Substitutions in a nanobody against ribonuclease P protein

The site on this ribonuclease P protein component, from the Parcubacteria group, poses a mixed chemical problem. A helix presents amides and charges among greasy side chains, beside a strand and loop with exposed backbone. A binder has to cover the nonpolar patches without stranding the polar groups.

Target sequence: MLAKKYRLPVHKIFKIRGRTSGNNYFSVKITGNTLGFNRFGAVIGAKVSKKAVVRNKLRRLIFNTVRQNYKNMESPSGLDVLIIMKPAAVNLSEQEIKNLIIGALQRYVQ

Starting nanobody: QVQLVESGGGLVQPRGSLRLSCAASGFTSSPGFYSWYRQAPGKEREMVSTIYLRGDRPNYSDSVKGRFTISRDNAKNTVYLHMNSLKPEDTAVYYCNAETFSGFPWGQGTQVTVSS

In silico complex, binder last:
Amino acid sequence: MLAKKYRLPVHKIFKIRGRTSGNNYFSVKITGNTLGFNRFGAVIGAKVSKKAVVRNKLRRLIFNTVRQNYKNMESPSGLDVLIIMKPAAVNLSEQEIKNLIIGALQRYVQ
Amino acid sequence: QVQLVESGGGLVQPRGSLRLSCAASGFTSSPGFYSWYRQAPGKEREMVSTIYLRGDRPNYSDSVKGRFTISRDNAKNTVYLHMNSLKPEDTAVYYCNAETFSGFPWGQGTQVTVSS
């Protein structure tokens, strides 16, 4: 599980303004911070699943994928990164979701 | 039109080697990942390996780890699977797929047969 230090606080999730990137499966919003390390948030909308337990499972999958596959947590120019799952992703397997997140980290998050 | 074309399959003796290629065309940018899957007769298609955009730390299934190596050439939109120490259990049709903006297109597959 991604350490709490590297997770976006809930109050920051709704305030992220920045460049938006992604595909039909995920949006990624990125803005600078002044912390010297990167932080990640994950949003799973009700349109992906109406069940909170399912949304929480998907959120944990995203955070574990970031923890296992993104090595640049400490960075002089820190980034706040929000990953937003879109409804088209609902039919993807866990492995397909992991592959998409890893690809997005490498494409959009330096 | 996005297309993936696998090649390099064939008949090989046990402990032999093969190199599979997958040429991708019709993409507007390099895929975020390529994956190899295989399907043996009477079995479900299973993931073999995935390589991501930068090519570092590819993922391998336990059954091929240490024997197979995946690589990609982003300039040519091509992914390779170098298969060493082949076993009869590796006999399957091998498919590549790739991430696009709107889906995961598949190739037609290439047959690999390892003689018993």

All structures and binding effects here were computed, not measured. Numbering is sequential along each chain, rather than by an antibody scheme. Every substitution was in the binder, and each candidate was compared with the parent, the best design up to then.

Y34M/F101G was predicted to diminish binding sharply, and gave no reliable pose. Binder Y34 had made no steady contact, but F101 in CDR3 had packed against target N23 and N24 and formed a backbone hydrogen bond with N24. Glycine may have removed that packing and loosened the loop.

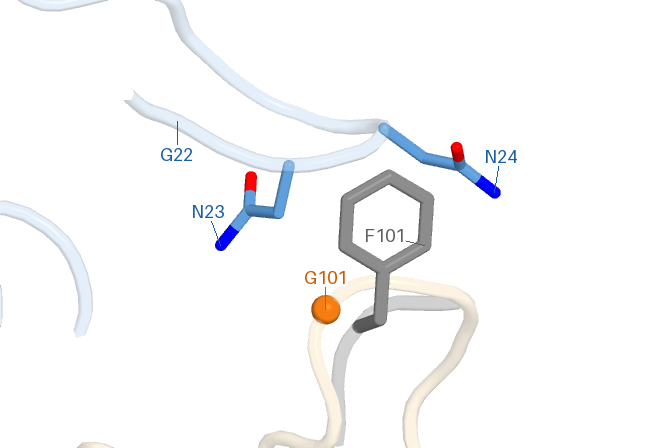
F101G near target G22, N23 and N24, with the old side chain gray, the new one orange and target residues blue. In every panel, a dashed line is a polar contact in that particular model; only those that persist from model to model count as bonds in the text.

R54I/S102N was predicted to destabilize the complex severely. Binder R54 in CDR2 had packed on target Q106, and its backbone had hydrogen-bonded there, as had that of S102 in CDR3 with target Y25. With no dependable pose, neither substitution could be singled out.

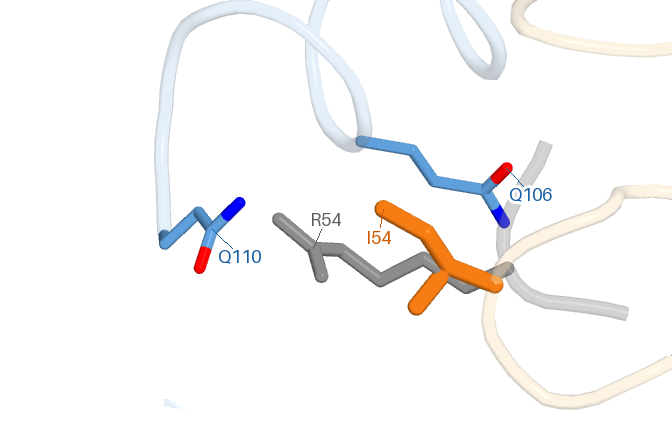
R54I near target Q106 and Q110.

For N59H/F104E, the prediction was greatly diminished binding, with no settled pose. Binder N59 had only grazed target Q95, whereas F104 had lain against target Y25, L92 and L100. A carboxylate probably suited that greasy patch poorly, especially near target E96.

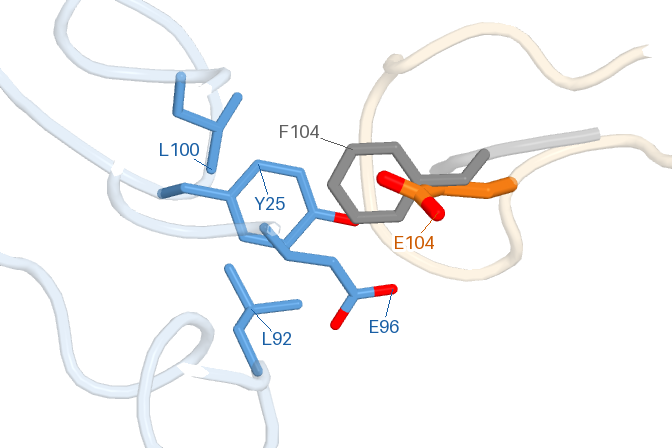
F104E on the parent's pose, near target Y25, L92, E96 and L100.

Y52F/R57Q/S102N was predicted to leave binding about unchanged, and the parent stayed. Binder F52 still packed on target N99 and I102 without the tyrosine's hydrogen bond to N99. Binder Q57 only brushed target K71, and N102 lost the backbone bond to target Y25. These polar contacts appeared dispensable here.

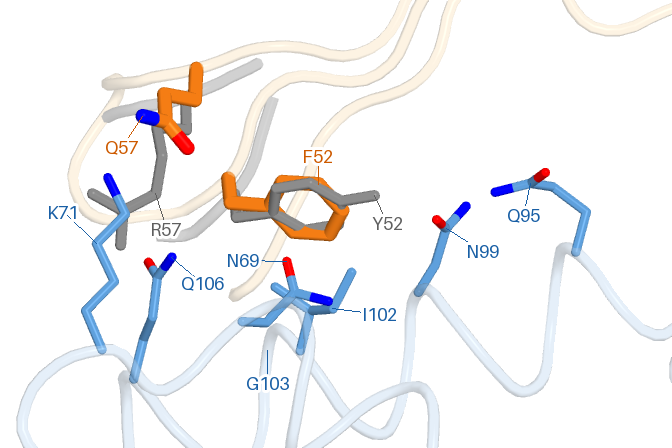
Y52F/R57Q near target K71, N99, I102 and Q106.

Y52I/R54T was predicted to destabilize the complex greatly, leaving its geometry uncertain. Both CDR2 residues became shorter and branched. Isoleucine may have failed to replace the flat ring against target N99 and I102, though threonine also altered the contact with target Q106.

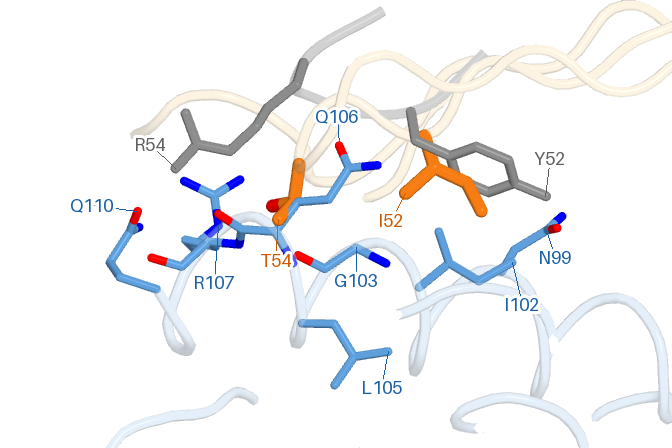
Y52I/R54T on the parent's pose, near target N99, I102, Q106 and R107.

P31T/Y52H/F101M was also predicted to diminish binding steeply, without a trustworthy pose. Binder P31 in CDR1 had scarcely reached target R107. The likelier costs were a smaller, more polar ring against target I102 and the loss of the ring on target N23 and N24.

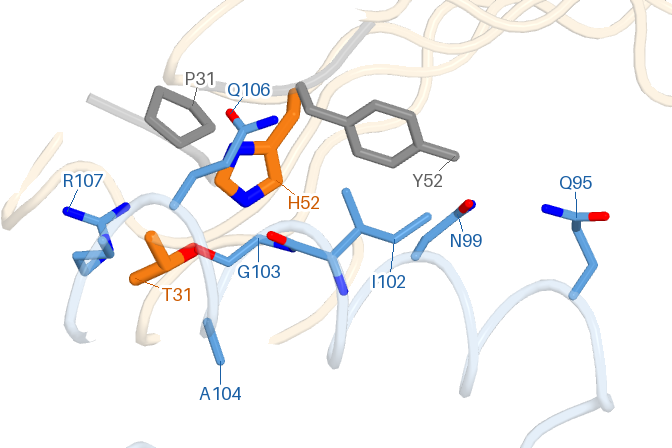
Y52H/P31T on the parent's pose, near target N99, I102 and R107.

Y52F/F104L was predicted to boost binding and became the parent. Binder F52 extended its packing from target N99 and I102 to G103 and Q106. Binder L104 kept contact with target Y25 and L92, traded L100 for E96, and gained a backbone hydrogen bond to Y25.

The binder seemed to reseat itself. Its S35 and T50 now hydrogen-bonded to target N99 and its framework M47 packed on target Q95, while its L53 and D56 lost hydrogen bonds to target Q106. Y52F had appeared in a neutral candidate, which hinted that leucine mattered, without isolating it.

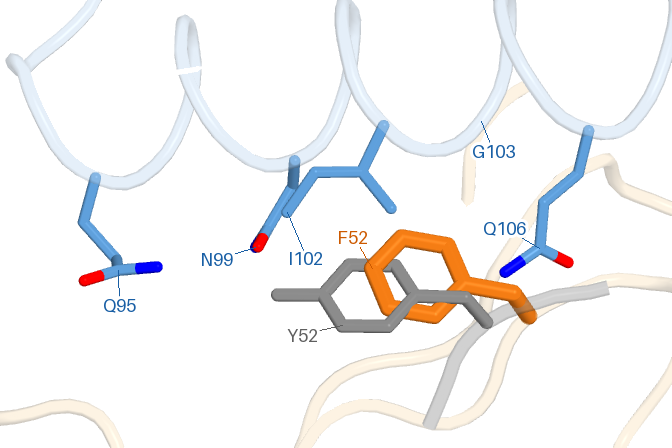
Y52F near target N99, I102, G103 and Q106.

F33G/S102Q was predicted to destabilize the new complex badly, and no pose could be trusted. Binder S102 had by then only skimmed target N24. F33 in CDR1 had covered target N99 and L100, so glycine probably left a gap over the helix.

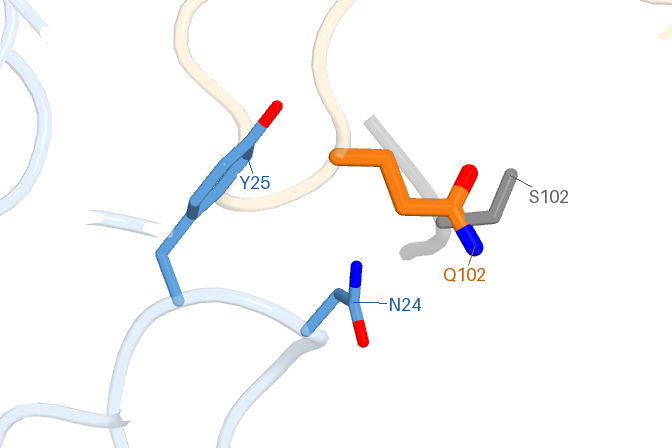
S102Q on the parent's pose, near target N24 and Y25.

R54I/S102N, applied to this parent, was again predicted to diminish binding heavily, with no clear pose. Binder R54 had packed on target Q106, and S102 had contributed little. Those modest contacts did not explain so large a loss.

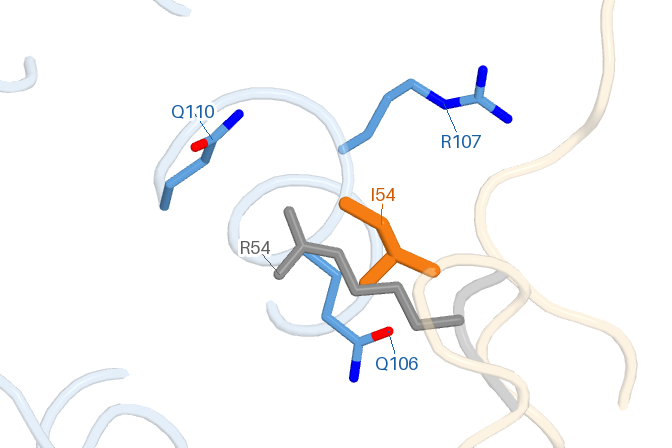
R54I on the parent's pose, near target Q106, R107 and Q110.

With P31L/L104I, the complex was predicted to be strongly destabilized, and its pose was unresolved. Binder P31 had lain at the fringe, by target R107. Isoleucine branches closer to the backbone than leucine, and may have fitted poorly among target Y25, L92 and E96.

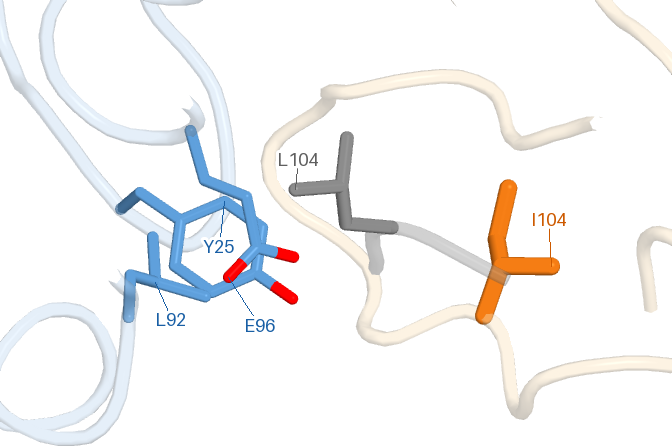
L104I on the parent's pose, near target Y25, L92 and E96.

G32D/L104Y was predicted to diminish binding drastically and yielded no credible pose. Binder G32 in CDR1 had hardly met target R107, whose charge should suit aspartate. Suspicion fell more on tyrosine, which brought bulk and a hydroxyl to the patch at target Y25 and L92.

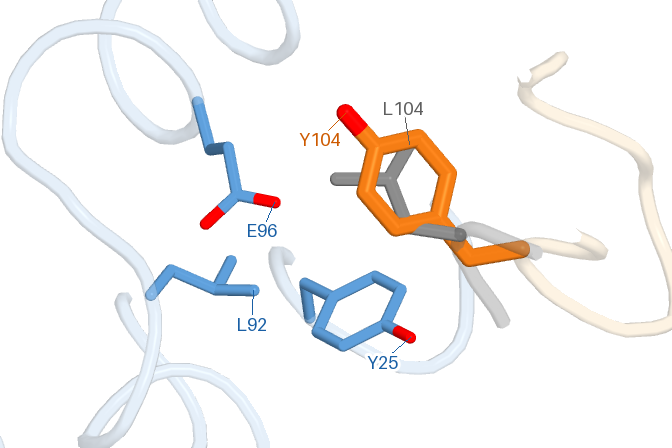
L104Y near target Y25, L92 and E96.

F52K/R57Y/G103L was predicted to destabilize the complex severely, with no reliable placement. Tyrosine removed the like-charge pairing of binder R57 with target K71, but lysine put a charge where a ring had covered target I102. Leucine may also have crowded CDR3, where binder G103 had grazed target Y25.

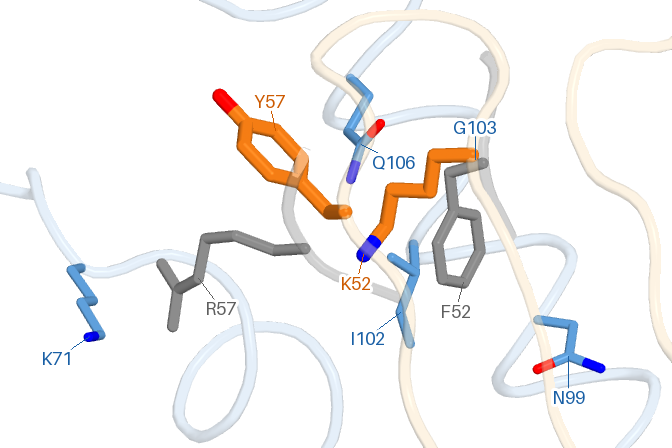
F52K/R57Y on the parent's pose, near target K71, N99, I102 and Q106.

Predicted binding was much diminished by L53A/R54K, and the pose was indeterminate. Binder L53 had only brushed target Q106 and R107, and lysine kept the charge of R54, which had packed on Q106. The contacts offered no clear explanation.

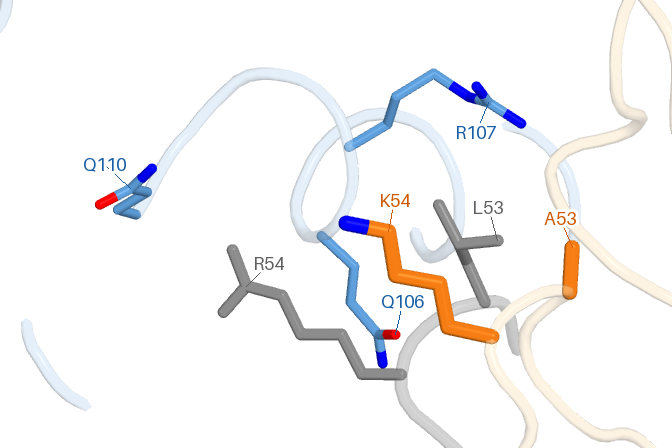
R54K/L53A on the parent's pose, near target Q106, R107 and Q110.

F33L/L104F was predicted to destabilize the complex markedly, leaving no firm pose. The starting binder had accommodated F104 beside target Y25 and L92, so the reversion seemed an incomplete explanation. Leucine at binder position 33 may have covered target N99 and L100 less well than a ring.

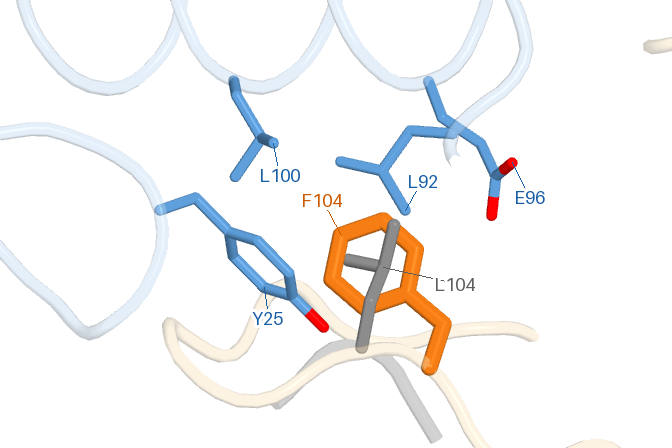
L104F on the parent's pose, near target Y25, L92, E96 and L100.

G32D/F33Y/E99M was predicted to boost binding and was carried forward. Binder D32 packed on target R107 and formed a salt bridge with it, while Y33 stayed on target N99 but left L100. In CDR3, methionine gave up the glutamate's hydrogen bond to target N23 and packed on target Y25 and L100. Binder S35 lost its bond to target N99, and F52 its contact with target G103. The charge pair and the greasier packing were plausible gains, but were not tested separately.

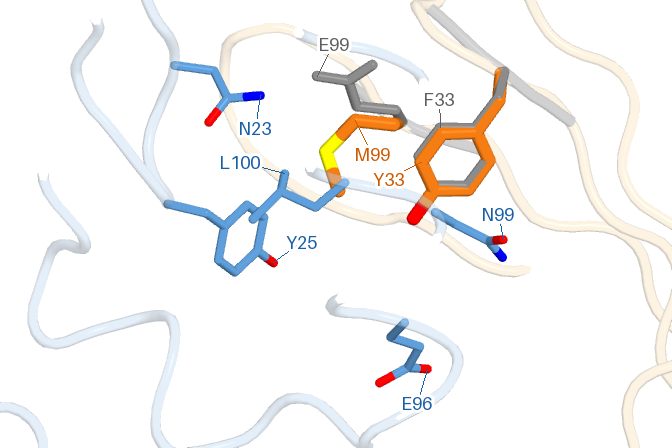
E99M/F33Y near target N23, Y25, N99 and L100.

Y33H/L104G was predicted to diminish binding sharply, and no convincing pose emerged. Histidine shrank the ring on target N99, and glycine removed the side chain lying against target Y25 and E96. Either could have undermined the packing.

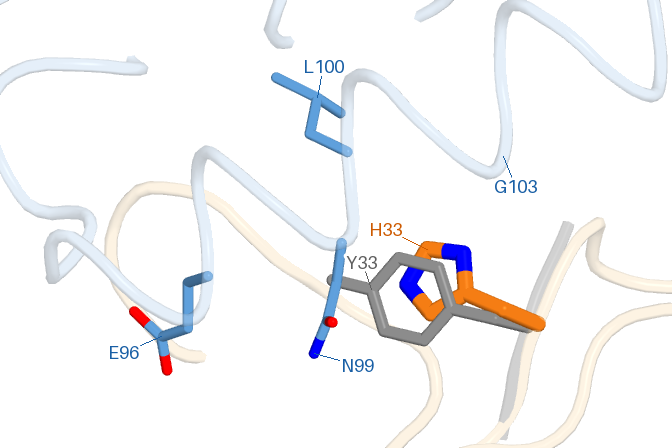
Y33H on the parent's pose, near target N99 and L100.

N97R/M99F/T100Y was predicted to destabilize the complex greatly. In CDR3, R97 gained a salt bridge with target E96, F99 added target N23 to the packing on Y25 and L100, and Y100 found no steady partner. Despite these and other new contacts, binder L104 lost its backbone bond to target Y25, and F52 and F101 left target Q106 and G22, respectively. The bulkier loop may have shifted the binder.

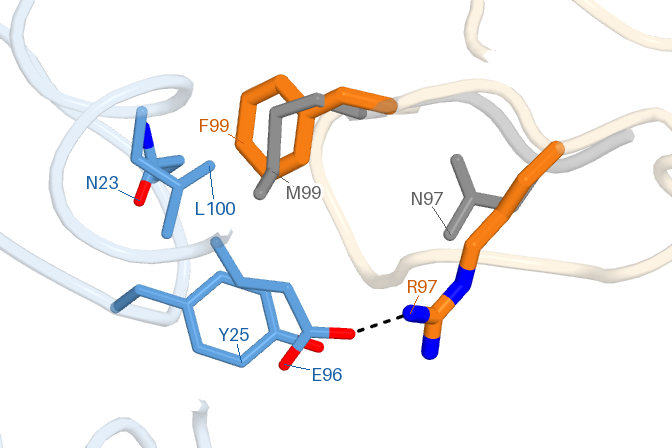
M99F/N97R near target N23, Y25, E96 and L100.

P31I/R54I was predicted to stabilize the complex and became the parent. Binder I31, like the proline, only grazed target R107. I54 gave up the arginine's contacts with target Q106 and packed on R107, plausibly helped by the removal of a positive charge. Binder Y33 regained target L100 and hydrogen-bonded to its backbone, and framework Y37 reached target Q95. Binder S30 and L53 lost contact with target R107, and F101 with G22. R54I had fared poorly alongside S102N, so its effect apparently depended on context.

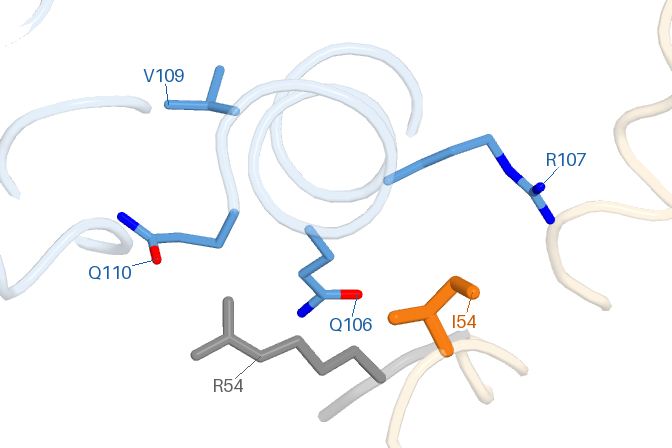
R54I near target Q106, R107 and Q110.

S30P/R57Q was predicted to diminish binding substantially. Binder position 30 had no steady contact before or after, while glutamine loosened the packing that R57 had made on target Q106. R57Q had been tolerated in a candidate where position 57 faced target K71, so either this newer contact mattered or proline distorted CDR1.

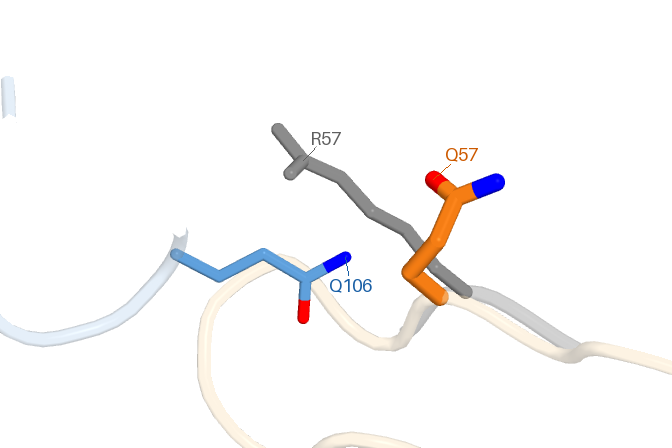
R57Q near target Q106.

The best design carried P31I/G32D/F33Y/Y52F/R54I/E99M/F104L. It had a confidently modelled interface and was predicted to bind far better than the start.

Final nanobody: QVQLVESGGGLVQPRGSLRLSCAASGFTSSIDYYSWYRQAPGKEREMVSTIFLIGDRPNYSDSVKGRFTISRDNAKNTVYLHMNSLKPEDTAVYYCNAMTFSGLPWGQGTQVTVSS

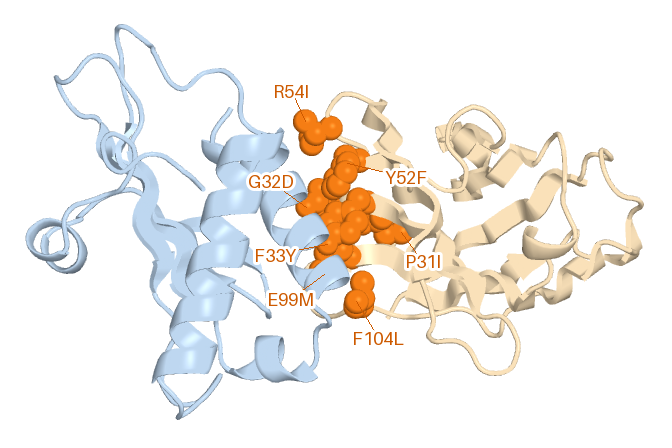
The whole final complex, with the target pale blue, the binder pale orange and side chains changed from the start as orange spheres.

Along the target helix, the predictions favored aromatic rings: tyrosine at binder position 33 over target N99 and L100, and phenylalanine at 52 over target N99 through Q106. Target R107 was best met by aspartate at binder 32 and isoleucine at 54. Binder T50 supplied a hydrogen bond to target N99, R57 packed on Q106, and Y37 and M47 covered Q95.

Around target Y25, the predictions favored methionine at binder 99 and leucine at 104, with F101 on target N23 and backbone hydrogen bonds to target N24 and Y25. They disfavored candidates with glycine at binder 33, 101 or 104, charge at 52 or 104, histidine or aliphatic replacements for the rings at 33 and 52, or bulky additions to CDR3. Because substitutions always came in groups, each of these preferences remained an inference.